# Nanobody substitutions against a transposase DDE domain-containing protein

A lysine on one of the target's helices meets all three CDR loops of this nanobody, offering both a positive charge and a long hydrocarbon stem. The target is a transposase DDE domain-containing protein from Actinomycetes. Every structure and binding outcome here is a computed prediction, with no measurement behind it.

Target sequence: MKNSIVFYPQIQATADGGGIITHGGTVLVTRTAEVSGLTAALRTALAPWRKPLATHDPAKILLDLTASLIVGGDCLADISVVRGRTDVFGPVASDPTISRLIATLTAEPEQAVNAIRSARATAREQVWSLAGDHAPDRARSAKNPLIVDIDATLVTAHSEKEQAKPTYKRGFGFHPLMAFIDHGPGGTGEAAAAVLRPGNAGANTAADHIELTKKVLDQIPGIGSRPGRSILIRTDSAGGTHDSSTS

Starting nanobody: EVQLVESGGGVVQPGGSLRLSCAASGFTISDDLMYWYRQAAGIERELIASIKRGGLIYYVDSVKGRFTISRDNSENTMYLQMNSLRAEDTGLYYCAKPDLSLVKKRETLIETKFVWGQGTLVTVSS

Predicted starting complex, target first:
Amino acid sequence: MKNSIVFYPQIQATADGGGIITHGGTVLVTRTAEVSGLTAALRTALAPWRKPLATHDPAKILLDLTASLIVGGDCLADISVVRGRTDVFGPVASDPTISRLIATLTAEPEQAVNAIRSARATAREQVWSLAGDHAPDRARSAKNPLIVDIDATLVTAHSEKEQAKPTYKRGFGFHPLMAFIDHGPGGTGEAAAAVLRPGNAGANTAADHIELTKKVLDQIPGIGSRPGRSILIRTDSAGGTHDSSTS
Amino acid sequence: EVQLVESGGGVVQPGGSLRLSCAASGFTISDDLMYWYRQAAGIERELIASIKRGGLIYYVDSVKGRFTISRDNSENTMYLQMNSLRAEDTGLYYCAKPDLSLVKKRETLIETKFVWGQGTLVTVSS
Repeated sequence: MKNSIVFYPQIQATADGGGIITHGGTVLVTRTAEVSGLTAALRTALAPWRKPLATHDPAKILLDLTASLIVGGDCLADISVVRGRTDVFGPVASDPTISRLIATLTAEPEQAVNAIRSARATAREQVWSLAGDHAPDRARSAKNPLIVDIDATLVTAHSEKEQAKPTYKRGFGFHPLMAFIDHGPGGTGEAAAAVLRPGNAGANTAADHIELTKKVLDQIPGIGSRPGRSILIRTDSAGGTHDSSTS
Repeated sequence: EVQLVESGGGVVQPGGSLRLSCAASGFTISDDLMYWYRQAAGIERELIASIKRGGLIYYVDSVKGRFTISRDNSENTMYLQMNSLRAEDTGLYYCAKPDLSLVKKRETLIETKFVWGQGTLVTVSS
């Protein structure tokens, strides 16, 4: 695009052995973001939160944070790994700038999450199109449906013991309901959606499952192009809470 | 009960414009994925445009730049603005949404069955 901002330096890989880049996996991360269309989709979706004179695009900041997690970081402070590689990642926002963006997004949390999910859906559509016959929705029918797995495993509280006394201190986790698209034999699950709940939340309700299913449908490309295409939601034994859950 | 009612079809000259409406009842339109389809005589229904819950919009190439999908959440209504109409745009236009169904106790088969409106006819002819 003539007016597009390129977030990452152009790096050419060759087969001649010259110019081999240390940590070649990091270049794969940035090039995958570009080729999948995720970079462009995030830039568009996050434009409402871009300040007119900002040096750093909100999409670039989120992509750099994502890259830091991929290369082994586990918190915002670990962005220094990405910041140290301007040859791969270009300019990286300061920690105060990152914190201000997060605060700005969390002031409108539903709108921000919806924007990010929409950008992911756009990128997923491009990736599944590029995958062609290897896309997980190929040859799907009612007899061979697209499979989505739900994982409701509770993150363990830091006390594993039952409450023995009323004064026992207890840690709390959270109890996310996660959906993964199954890629069939030899493939791995593709994360599609989550519903975040407090760790002391009750049983997975039918409403939580319906909302998670709607979030999955938001992520699946081409869901309307073939009416009647089937999706199978697989849950653990506790996932179905409908009246017909016993049948 | 979930219902979709299309309106706004009619006869127009090539190059003309029409605005289709899809009035929804029994659900909140912003809480679902919404679709426009069309069906020419002798042809299967084809997707024209969609709008997802987060506002992400899709158009097929044949209508991109000429058609605009939108919704008015306060009136619970989806629209399709059709400009620069061509003879090949003639057909029965439907709005649709997914209807989620649970079929098994431990495994849920959700078929993307659709709730359909009755359709509104668009004829582009001189």

Numbering is sequential along each chain, not by an antibody scheme. The lysine is target K214, which forms a salt bridge with binder D32. Nearby, binder R53 pairs with target E211 and D218, while CDR3 runs along the target strand from I231 to T235. Each substitution is made in the current lead, initially the starting nanobody.

## 1. D31E

Which way does affinity move with D31E?

Prediction: Nowhere; it stays about level. In CDR1, D31 has a backbone hydrogen bond to target K214, whereas E31 only grazes that lysine. The retained negative charge may matter more than the bond. The lead keeps D31.

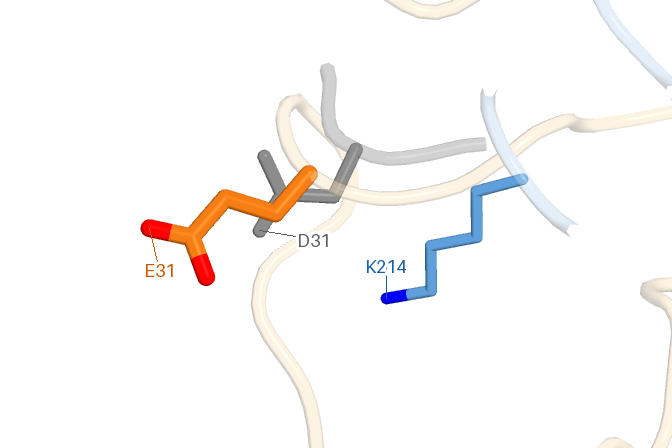
D31E beside target K214, with the old side chain gray, the new one orange and target residues blue. Each close-up shows one of several predicted models, with close polar atoms joined by dashes; only those that persist from model to model count as bonds in the text.

## 2. K105S

Is the K105S variant a tighter or a looser binder than the current lead?

Prediction: Neither; the two roughly match. This CDR3 lysine merely brushes target G240, and serine makes no lasting contact, so there seems little to lose. K105 stays.

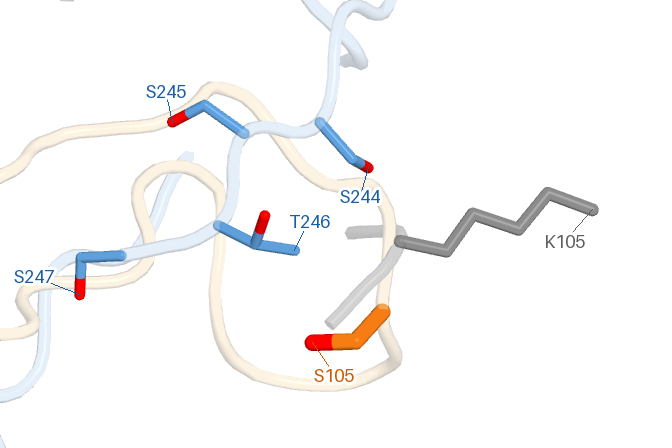
K105S with target S244, S245, T246 and S247.

## 3. L33M

Suppose L33M is introduced. What happens to binding?

Prediction: Probably little change. Both hydrophobic side chains rest against target L217 from CDR1. Binder I110 gains contact with L217 too, but binder R53 comes close to the like charge of target K214, possibly offsetting it. The lead is unchanged.

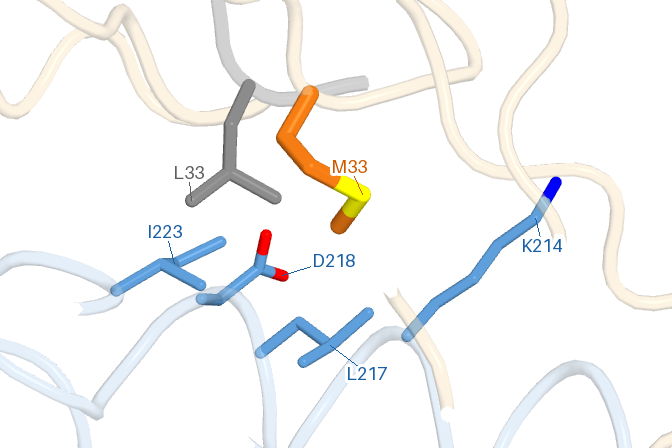
L33M among target K214, L217, D218 and I223.

## 4. L56I

Does L56I damage binding?

Prediction: It doesn't; binding is stable. In CDR2, L56 skims target S118, A121 and T122, while isoleucine settles against S118. A salt bridge also appears between binder E44 and target R226, without evident benefit. L56 remains.

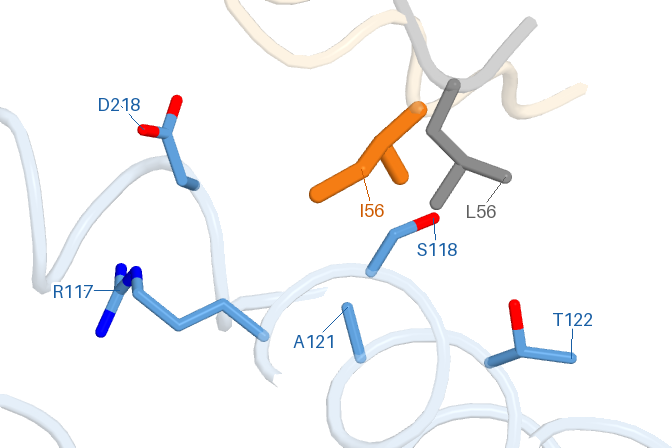
L56I with target S118, A121, T122 and their neighbors.

## 5. F114L

Can the F114L variant out-bind the current lead?

Prediction: Yes, it can. In CDR3, F114 hardly reaches target G224 and leucine has no stable target contact, so the local contacts do not explain the gain. Elsewhere, binder V103 now lies against target H209 and T213, suggesting that the smaller side chain lets the loop sit differently. F114L is carried forward.

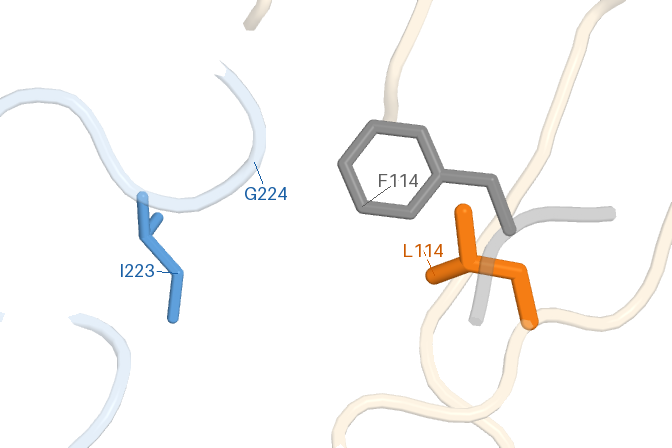
F114L with target I223 and G224.

## 6. E111N

What happens to binding in the E111N variant?

Prediction: It likely stays put. In CDR3, E111 lightly touches target S230 and I231, and asparagine grazes only I231. The charge appears dispensable, but removing it brings no advantage, so E111 stays.

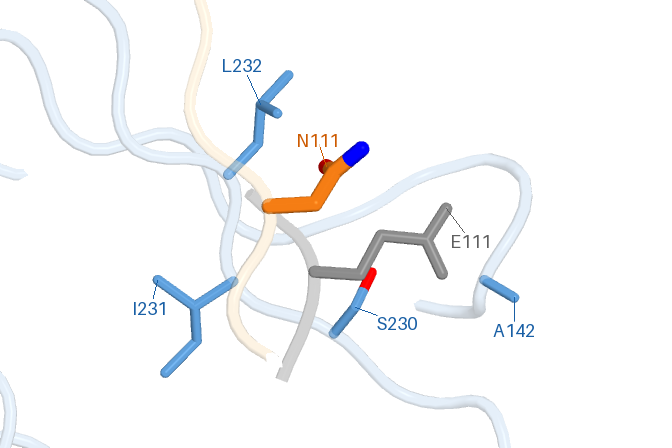
E111N with target A142, S230, I231 and L232.

## 7. L56N

In which direction does L56N move affinity?

Prediction: Neither up nor down. Asparagine replaces leucine's glancing contacts with packing against target S118 and hydrogen bonds to S118, its backbone and T122. Binder E111 also meets target S230. The new bonds may only repay the cost of stripping water from these polar groups. The lead keeps L56.

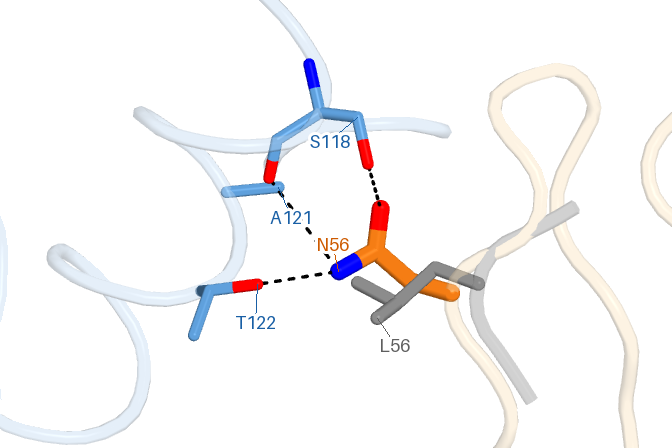
L56N beside target S118, A121 and T122.

## 8. Y58R

Relative to the current lead, does Y58R bind more tightly or more loosely?

Prediction: More loosely. In CDR2, Y58 rests on target S225. Arginine trades that contact for a salt bridge to target E125, and binder G54 gains a backbone hydrogen bond to target S118. The aromatic packing is plausibly worth more than these polar contacts, which compete with water. Y58 is retained.

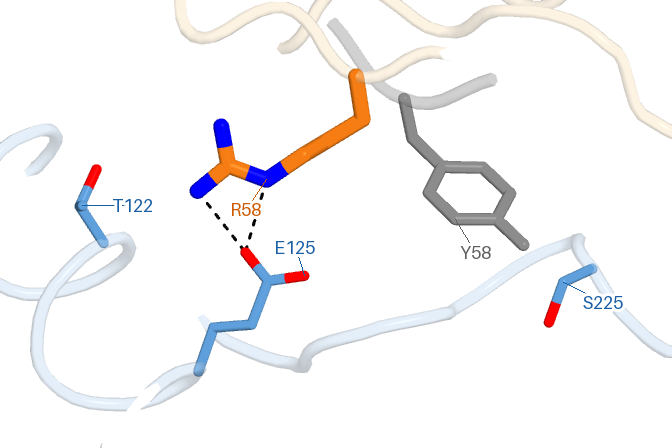
Y58R with target T122, E125 and S225.

## 9. K104G

Suppose the binder carries K104G. How does binding respond?

Prediction: Probably very little. This CDR3 position gives up packing against target A206 and gains a backbone hydrogen bond to target H242, while binder E107 picks up contact with target R234. The exchange seems even, and K104 stays.

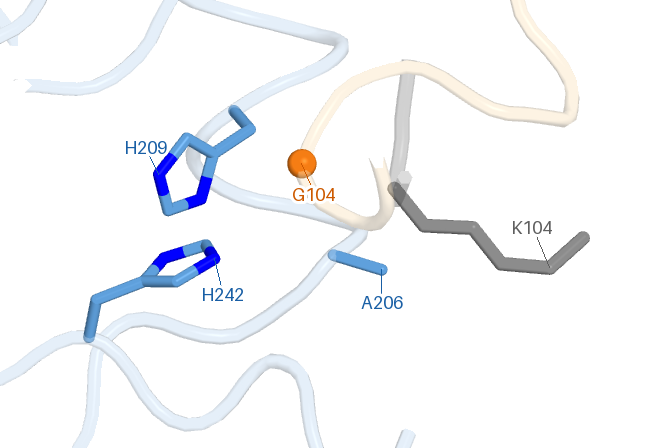
K104G with target A206, H209 and H242.

## 10. D31I

Does D31I harm binding?

Prediction: It does; binding suffers. The backbone hydrogen bond to target K214 fades to a slight touch, and binder R53 exchanges its salt bridge with target D218 for a backbone hydrogen bond. Because D31E also loses the K214 bond without penalty, the missing charge or the disturbed R53 pairing is the likelier cause. D31 remains.

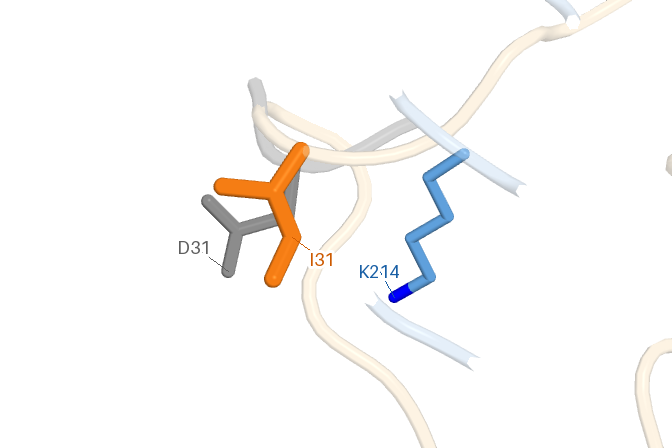
D31I beside target K214.

## 11. G54I

Can G54I bind more tightly than the current lead?

Prediction: Yes, it can. Glycine in CDR2 scarcely reaches target S118, whereas isoleucine packs against both S118 and D218. It probably fills space between two target helices, and its branched side chain may also steady the loop. The lead becomes G54I+F114L.

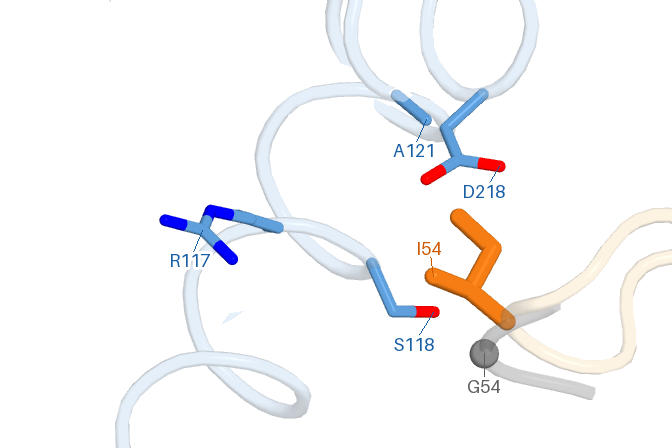
G54I among target R117, S118, A121 and D218.

## 12. L109T

What becomes of binding with L109T?

Prediction: It likely holds steady. In CDR3, leucine covers target P145 and L232, while the smaller threonine keeps only L232, and the pose shifts. Binder K105 and R106 lose their backbone bonds to target T235, and binder E107 leaves L232.

In apparent compensation, binder T108 bonds to the T235 backbone, binder K52 bonds to the backbone of target L217, and binder L56 leans on target S118. The lead keeps L109.

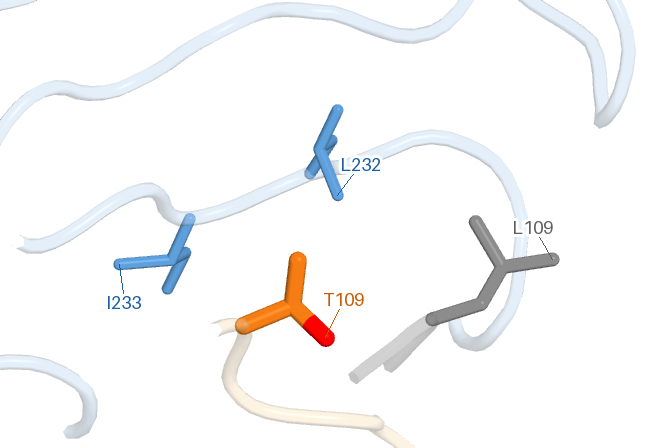
L109T with target L232 and I233, the old binder laid onto the new pose.

## 13. R106Q

Where does affinity go with R106Q?

Prediction: It stays about where it is. In CDR3, R106 pairs backbone to backbone with target T235, while glutamine only brushes I233 and T235. Binder K105 loses its T235 bond too. New packing, of binder I54 on target R117 and binder K104 on target H209, may make up the difference. R106 stays.

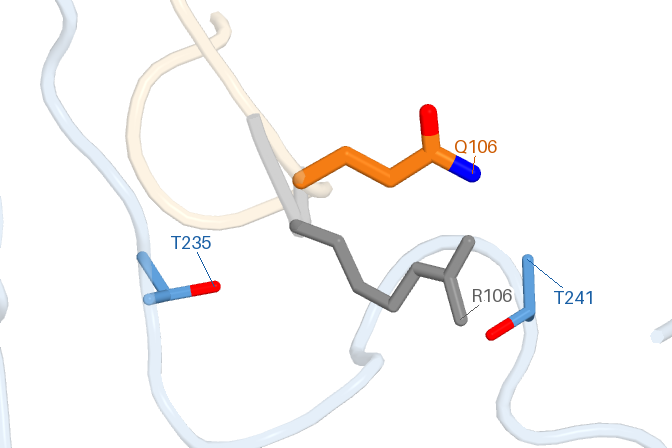
R106Q with target T235 and T241.

## 14. K104Y

Is K104Y a tighter or a looser binder than the current lead?

Prediction: Neither; affinity is about equal. In this lead, K104 has no persistent target contact, and tyrosine adds packing against target A206 and H209. That gain may be cancelled as binder K105 and R106 lose their bonds to target T235 and binder E107 leaves target L232. The substitution is not kept.

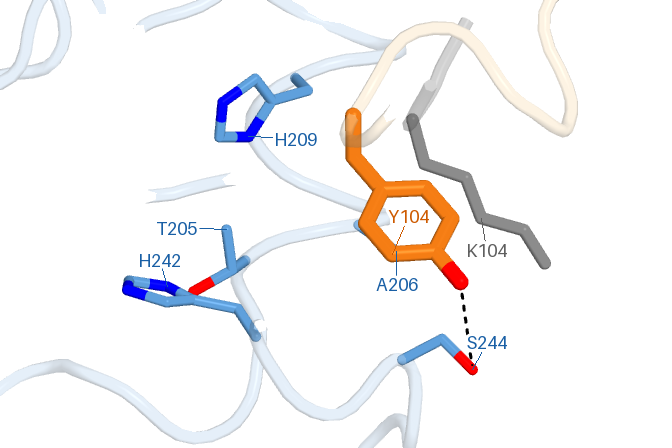
K104Y with target A206, H209, H242 and their neighbors.

## What this target wants from a binder

The best design is G54I+F114L. It is predicted to bind far better than the start, with moderate confidence in the modelled interface.

Final sequence: EVQLVESGGGVVQPGGSLRLSCAASGFTISDDLMYWYRQAAGIERELIASIKRIGLIYYVDSVKGRFTISRDNSENTMYLQMNSLRAEDTGLYYCAKPDLSLVKKRETLIETKLVWGQGTLVTVSS

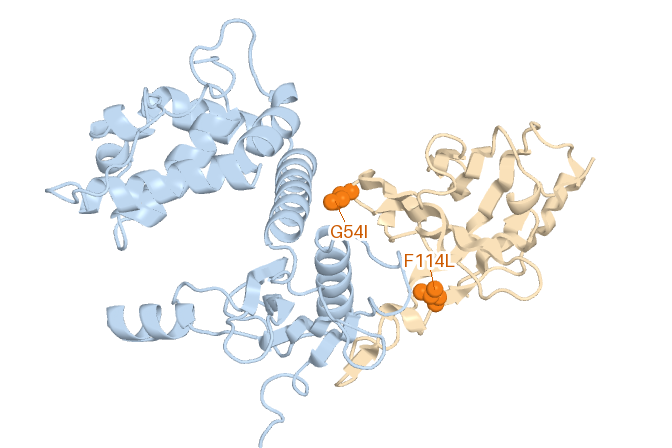
The final complex, with the target pale blue, the binder pale orange and the G54I+F114L side chains as orange spheres.

The predictions favor a binder that engages both the target's K214 helix and its I231 to T235 strand. At the helix, acidic binder D31 and D32 face K214, and basic R53 pairs with target E211 and D218. Hydrophobic binder L33, L100 and V103 supply packing. Along the strand, binder R106, T108 and I110 pair through their backbones. Most of these roles are read from the model and are not tested by substitution.

The comparisons favor isoleucine over glycine at binder position 54, leucine over phenylalanine at 114, tyrosine at 58 and an acid at 31. They argue against a hydrophobic replacement at 31 and against trading the ring at 58 for arginine. Extra contacts at 56 and 104 leave predicted binding level, so each new contact needs weighing against what it costs.